The target is DsrE, a bacterial protein associated with sulfur metabolism. The site addressed here combines one face of a helix with nearby loops, and the binder is a helical miniprotein of 92 residues.

Target sequence: MNVLLIINDPPYGTERCYNALRLAGALLKRSPENTVTVFLMADAVIAARRGQKVPEGYYSLERMLGRVLAGKGSVLLCGTCMDARGMTTEEMVAGAARSTMDELAAATEAADKVLVF

Starting binder: SRLESAVEILRYMLDDIGDDYLSKAVKRQYESRLSAVERALERGDLRGVERQLRGIRDLARRQERRDPKNAHHYERLAELALRAARNARRAQ

This is the structural model for those sequences.
């Protein structure tokens, strides 16, 4: 099953990024037949920035993205969203890729399920 | 750094590999080489990092017949780390 997860919310103002990435990890562990694409847009692109230092007792989104990438998941970043925030691909977790609305549209058409967070 | 991020992902990969699709001997070889990468990185020995990462890439290539999808993915992660290591060395 091919699953697309679209994440819009800021990395730590709500739990939506956390819950989406937790689901991504679970889907990847559930079956080798599952593929997961995580598309980060709007403020969610900040979740992929390296060097996050989270408060004691809080989850690390950087670490969760690393586990998605290690589990053969894909992490795509809205390029215009990064540009608007002065962020570059070099600042992001290794393996996260700059992407576009055209690529999001293609991923949406190809997915068996699309979930928005 | 981007190199540290790529090496951390290789660590996560190794921790997430189930015992049921790799021989214990192959998993131990990945572990040994990755530990050597991490030690070289701590020392700032970027040439040693590159050497050991090439070892991981080559180990992944040797698994292609037995486990082609995982072998290709592990090779890709090693190549990502190698590119980051080369970029870090040029920046010195």

On the target, Gly66, Leu69, Ala70 and Ala94 form a largely nonpolar patch bordered by Arg50, Arg63, Arg67 and Lys72. The binder meets it with helices 1 and 4. Each candidate makes substitutions in the incumbent, the best binder so far, and is compared with it. All structures and effects on binding are computational predictions, not measurements.

The first candidate carries p.Arg2Leu in helix 1. The original arginine forms a salt bridge with target Glu90, hydrogen-bonds to the target backbone at Thr89 and Met92, and rests on Ala94, while lying near the like-charged Arg50. The substitution is predicted to weaken binding. No reliable binding arrangement emerges, perhaps because this background depends on the lost polar contacts.

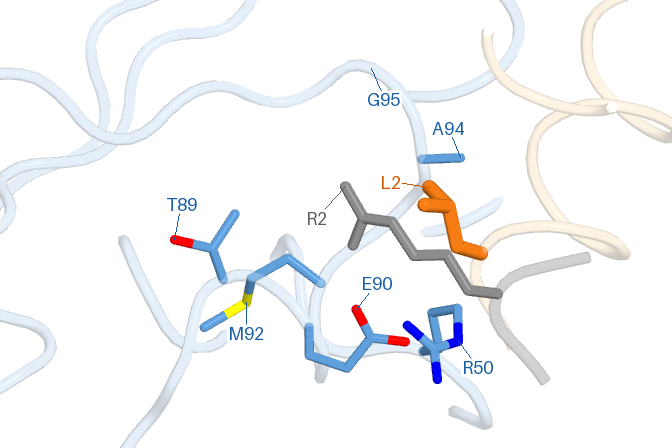
Overlay of p.Arg2Leu on the earlier pose, with the old side chain gray, the new one orange, and target residues including Arg50, Glu90 and Ala94 blue. Dashes in these pictures mark polar contacts in a single prediction; some don't hold up in repeat predictions, and the text doesn't count them.

The next combines p.Ser1Ala, p.Tyr12Phe and p.Asp16Tyr. The backbone of binder Ser1 hydrogen-bonds to target Arg50; in helix 1, Tyr12 lies against target Gly66 and Arg67, and Asp16 grazes target Ala70. Together the changes are expected to hurt. The binder's placement becomes uncertain, and this candidate cannot separate their effects.

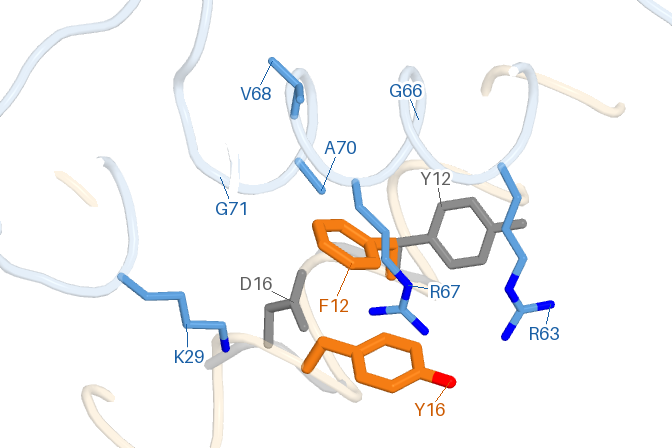
Overlay of p.Tyr12Phe and p.Asp16Tyr on the earlier pose, near target Gly66, Arg67 and Ala70.

In p.Ser5Arg, p.Tyr12Arg and p.Met13Phe, helix 1 exchanges a serine hydrogen-bonded to the backbone of target Ala94, the tyrosine over target Gly66 and Arg67, and a methionine brushing target Ala70. Predicted binding weakens, with no dependable docking. Adding arginines beside an already basic site may contribute.

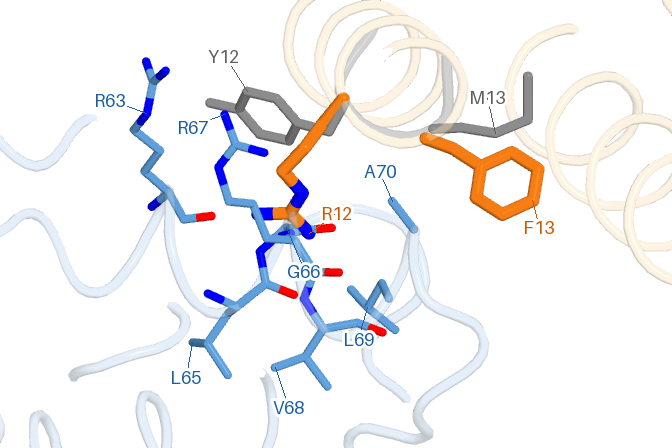
Overlay of p.Tyr12Arg and p.Met13Phe on the earlier pose, near target Arg63, Arg67 and Ala70.

Tested alone, p.Asp16Tyr replaces the aspartate that just reaches target Ala70. It is expected to hurt binding, and the complex is poorly defined. This substitution is thus unfavorable by itself, although the marginal original contact does not explain why.

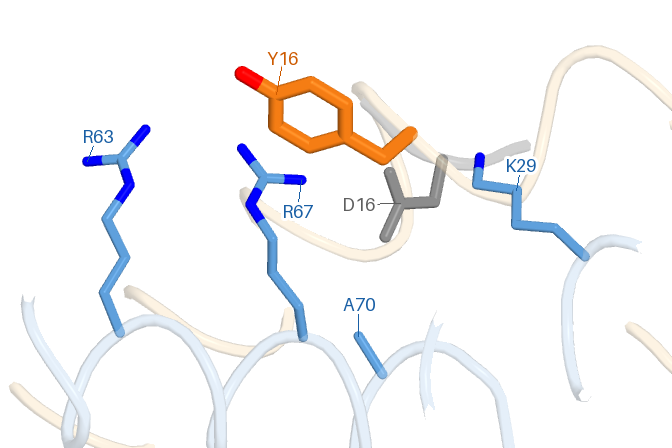
Overlay of p.Asp16Tyr on the earlier pose, near target Lys29, Arg67 and Ala70.

With p.Tyr12Glu, an acid replaces the ring lying on target Gly66 and Arg67. The prediction is weaker binding, without a trustworthy placement. Glycine leaves the helix surface exposed, so covering it with a broad ring may matter more than complementing the nearby positive charge.

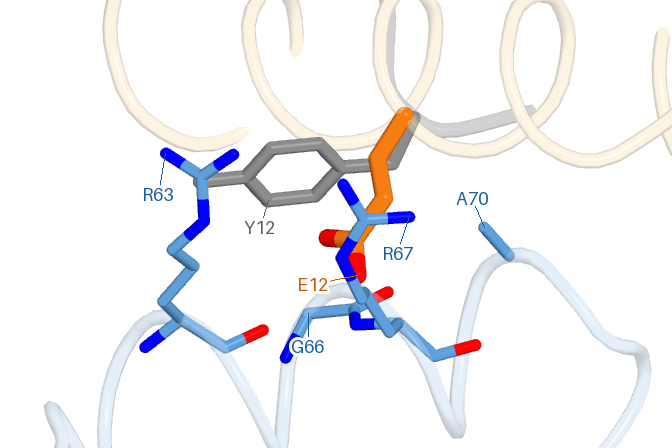
Overlay of p.Tyr12Glu on the earlier pose, near target Arg63, Gly66 and Arg67.

Another helix 1 candidate joins p.Arg2Leu, p.Leu10Val and p.Met13Ala. Binder Arg2 makes its polar contacts with target Thr89, Glu90 and Met92, Leu10 has no consistent target contact, and Met13 skims target Ala70. The combination is predicted to strengthen binding greatly and becomes the incumbent. Leu2 now rests against target Arg50 and Ala94, and Ala13 sits on target Ala70, although binder His73 loses its hydrogen bond to the backbone of target Leu69. Since p.Arg2Leu alone is unfavorable, the gain requires at least one of its companions. Plausibly, the small alanine lets the helix settle closer, where leucine can pack without repelling target Arg50.

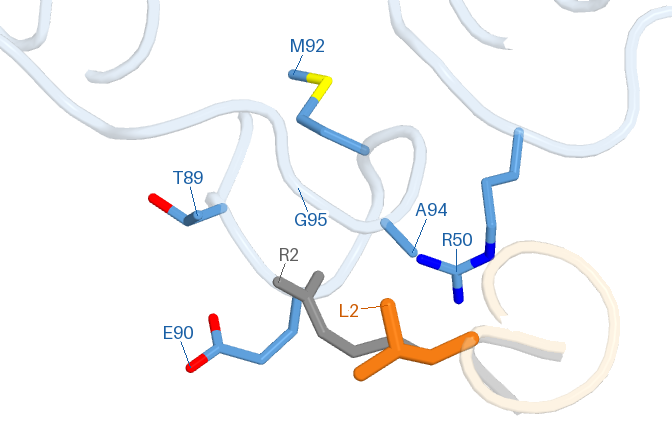
Close-up of p.Arg2Leu with target Arg50, Glu90 and Ala94.

On this background, p.Leu2Glu accompanies p.Lys27Glu and p.Leu34Met. Leu2 contacts target Arg50 and Ala94, whereas the other two, in helix 2, have no regular target partner. The set is expected to hurt. Glu2 still meets target Arg50 but leaves Ala94, as do binder Ser5 and Leu80, and the hydrogen bond from binder Ser1 to target Arg50 disappears. An opposite charge seems a poor replacement for nonpolar packing here, though the helix 2 changes may contribute.

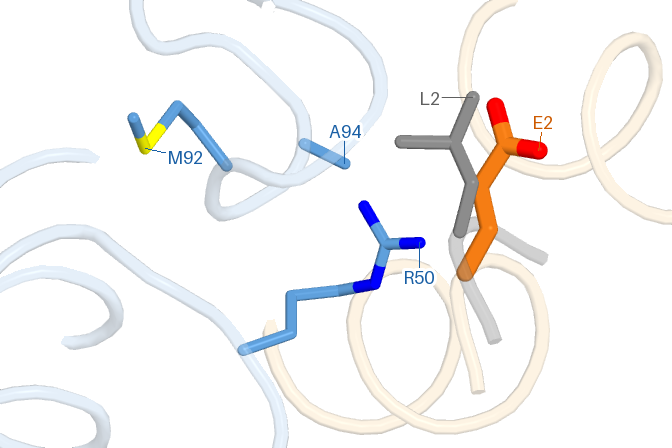
Close-up of p.Leu2Glu with target Arg50, Met92 and Ala94.

The substitution p.Leu14Ile alters a helix 1 residue with no persistent target contact. It is predicted to strengthen binding and is carried forward. Isoleucine makes no such contact either, so the benefit is presumably indirect, perhaps through the binder's internal packing.

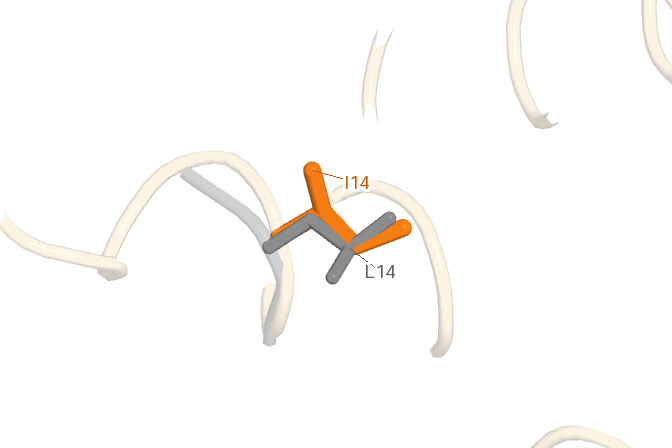
Close-up of p.Leu14Ile, with no target residue near enough to draw.

Next, p.Leu2Trp is paired with p.Leu80Ile in helix 4. Both leucines lie against target Ala94, and Leu2 also meets target Arg50. Much weaker binding is predicted. Trp2 keeps only the Ala94 contact, while Ile80 merely grazes target Ala94 and Gly95. Both replacements are hydrophobic, which suggests that shape matters around this loop.

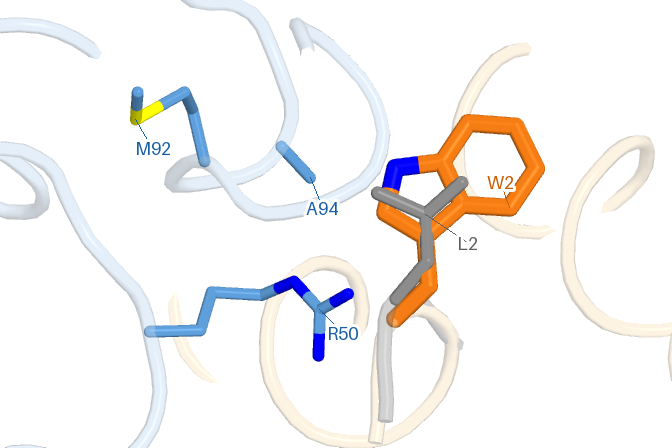
Close-up of p.Leu2Trp with target Arg50, Met92 and Ala94.

Farther along helix 4, p.Ala88Val enlarges a residue that does not consistently touch the target. This is expected to hurt considerably, and the binder cannot be placed reliably. Interface contacts offer no explanation; the branched side chain may disturb the binder's fold.

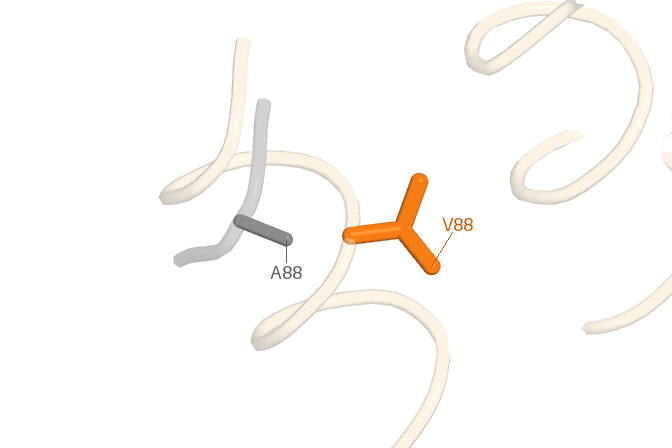
Overlay of p.Ala88Val on the earlier pose, with no target residue near enough to draw.

The candidate p.Lys69Leu changes a helix 4 lysine that hydrogen-bonds to the backbone of target Pro32 and leans on target Lys72. Predicted binding falls sharply. Leucine retains only a glancing contact with that target lysine, and its side chain cannot donate a hydrogen bond, which probably loosens this edge of the interface.

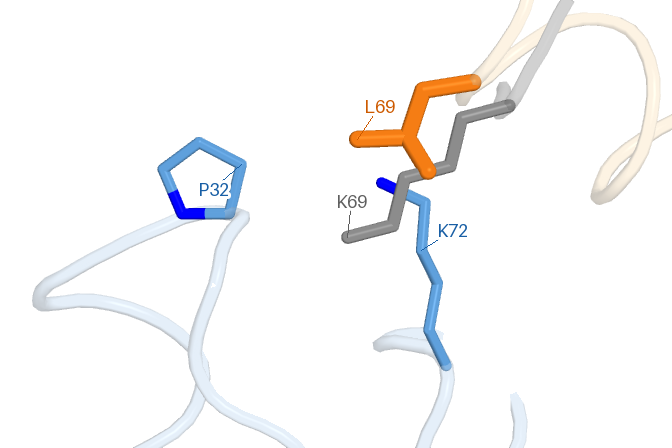
Close-up of p.Lys69Leu with target Pro32 and Lys72.

The pair p.Ile9Asn and p.Leu80Tyr involves both contacting helices. Binder Ile9 nestles among target Gly66, Leu69, Ala70 and Ala94, with Leu80 also against Ala94. The pair is predicted to weaken binding severely, leaving no well-defined complex. A polar amide likely suits the nonpolar patch poorly, and tyrosine may crowd the loop.

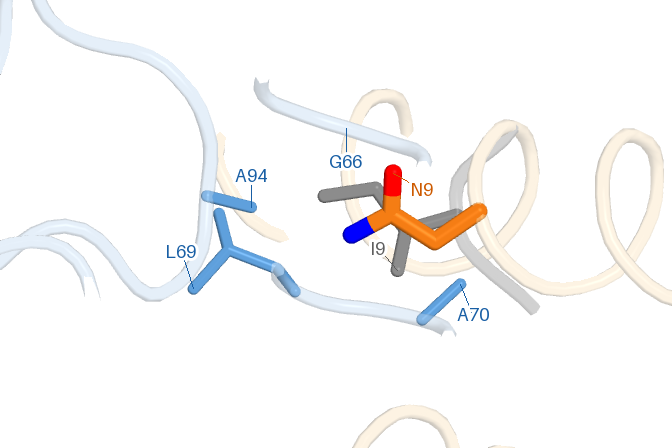
Close-up of p.Ile9Asn with target Gly66, Leu69, Ala70 and Ala94.

Within helix 1, p.Ala6Met, p.Glu8Gly and p.Tyr12His come together. Ala6 lightly touches target Ala94, Glu8 just reaches target Arg63, and Tyr12 covers target Gly66 and Arg67. A large loss of binding is expected, and the docking is uncertain. Added bulk, a helix-destabilizing glycine and a smaller, more polar ring are all possible causes.

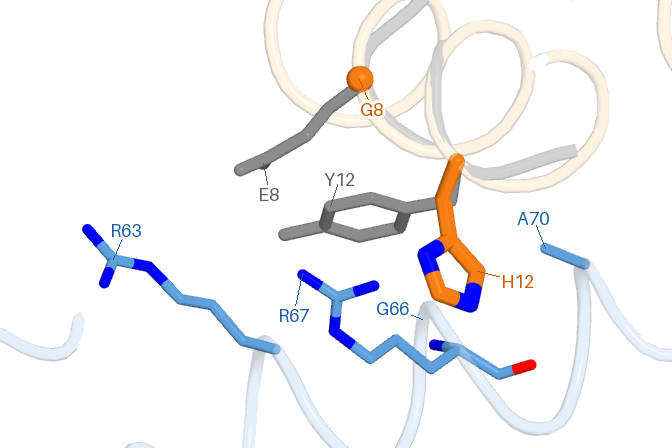
Overlay of p.Tyr12His and p.Glu8Gly on the earlier pose, near target Arg63, Gly66 and Arg67.

Combining p.Leu2Glu with p.Ile9Tyr replaces the leucine on target Arg50 and Ala94 and the isoleucine in the central patch. These changes are expected to hurt badly. No credible arrangement results; glutamate may again sacrifice packing, while tyrosine may be too large for the space isoleucine fills.

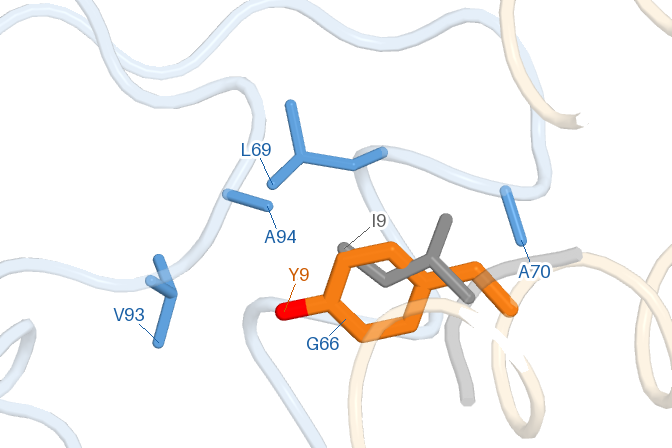
Close-up of p.Ile9Tyr with target Gly66, Leu69, Ala70 and Ala94.

On its own, p.Ile9Pro exchanges the same isoleucine, which contacts target Gly66, Leu69, Ala70 and Ala94. Binding is predicted to weaken greatly, with no settled placement. Proline offers less nonpolar reach and lacks the backbone hydrogen a helix needs, so it probably harms both packing and helix geometry.

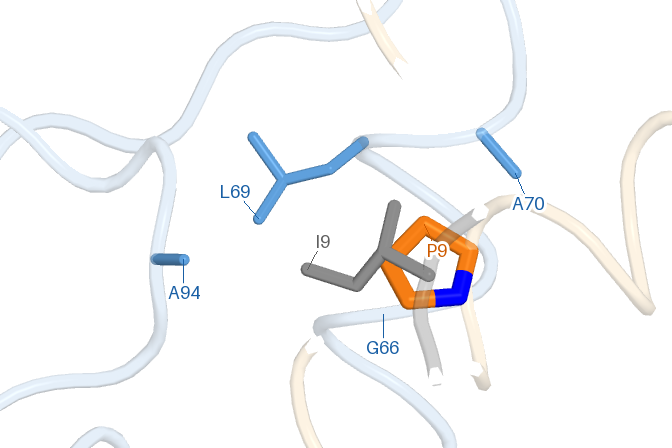
Close-up of p.Ile9Pro with target Gly66, Leu69, Ala70 and Ala94.

In p.Ala13Val, the alanine seated on target Ala70 gains two methyl groups. The modelled result is far weaker binding and an unreliable complex. This fits the inference that the helices approach too closely here for a larger side chain.

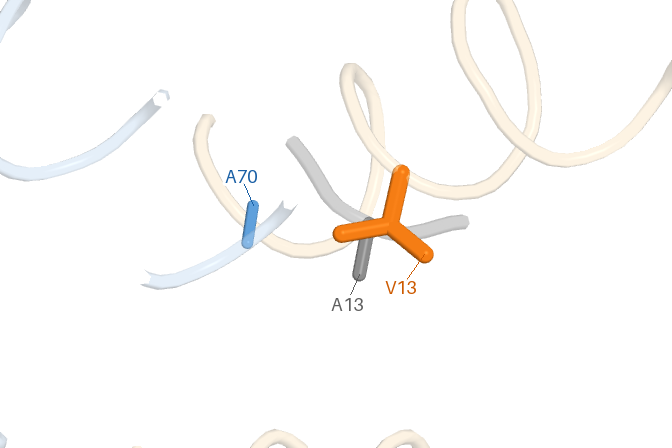
Close-up of p.Ala13Val with target Ala70.

The substitution p.Ala6Leu extends the residue that brushes target Ala94. It is expected to hurt substantially, and the binder's position is unresolved. Taken with the earlier candidate containing Met6, this suggests little spare room beside the target loop.

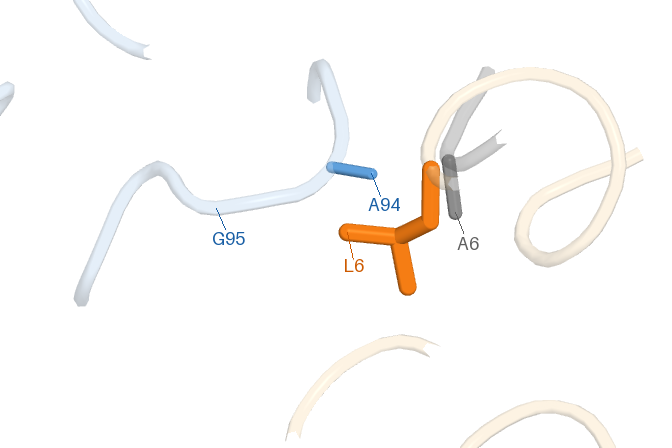
Close-up of p.Ala6Leu with target Ala94 and Gly95.

Another candidate couples p.Tyr12Phe with p.His72Lys. Binder Tyr12 lies over target Gly66 and Arg67, while binder His72, in helix 4, lacks a stable target contact. The pair is predicted to strengthen binding and becomes the incumbent. Phe12 keeps the ring's contacts and also reaches target Arg63, which gains a salt bridge with binder Glu8; the new lysine has no regular target partner. Removing the hydroxyl may let Arg63 settle between ring and acid, but neither substitution is tested alone.

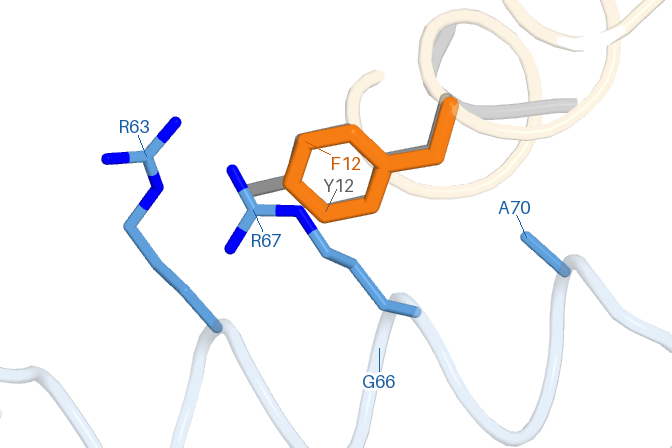
Close-up of p.Tyr12Phe with target Arg63, Gly66 and Arg67.

The substitutions p.Leu2Arg and p.His73Glu restore the starting residue where leucine meets target Arg50 and Ala94, and replace a helix 4 histidine that hydrogen-bonds to the backbone of target Ala70 and rests on target Lys72. They are expected to hurt markedly, and no convincing complex forms. A charged glutamate cannot donate a hydrogen bond to a backbone carbonyl, and arginine may renew the repulsion with target Arg50; either could contribute.

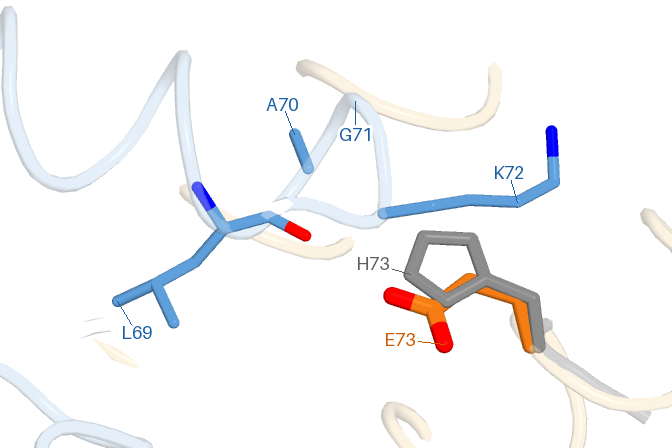
Overlay of p.His73Glu on the earlier pose, near target Ala70, Gly71 and Lys72.

The best design overall carries p.Arg2Leu, p.Leu10Val, p.Tyr12Phe, p.Met13Ala, p.Leu14Ile and p.His72Lys. It is predicted to bind far more strongly than the starting binder, through a confidently modelled interface.

Final binder: SLLESAVEIVRFAIDDIGDDYLSKAVKRQYESRLSAVERALERGDLRGVERQLRGIRDLARRQERRDPKNAKHYERLAELALRAARNARRAQ

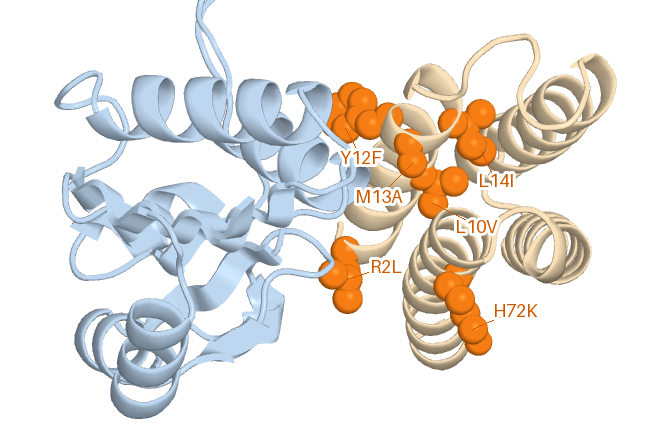
The whole final complex, with the target pale blue, the binder pale orange, and side chains that differ from the start as orange spheres.

Against DsrE, the predictions favor a closely fitted nonpolar face on binder helix 1. Ile9 supplies a medium-sized aliphatic side chain for the central patch, Phe12 lays a ring over target Gly66 between Arg63 and Arg67, and positions 6 and 13 stay as small as alanine. Binder Leu2, favored in the company of Val10 and Ala13, joins Leu80 of helix 4 around target Ala94.

At the rim, the favored design uses polar side chains: binder Ser5 and His73 hydrogen-bond to the target backbone, Glu8 pairs with target Arg63, and binder Asn70 and Lys69 engage target Lys72. The predictions disfavor added bulk at binder positions 6, 13, 16 and 88, proline at 9, an acid at 12 and leucine at 69. Evidence from combined substitutions also argues against polar or oversized residues at 9 and acids at 2 or 73. Positions outside the interface deserve equal care, since even conservative changes there shift predicted binding in either direction.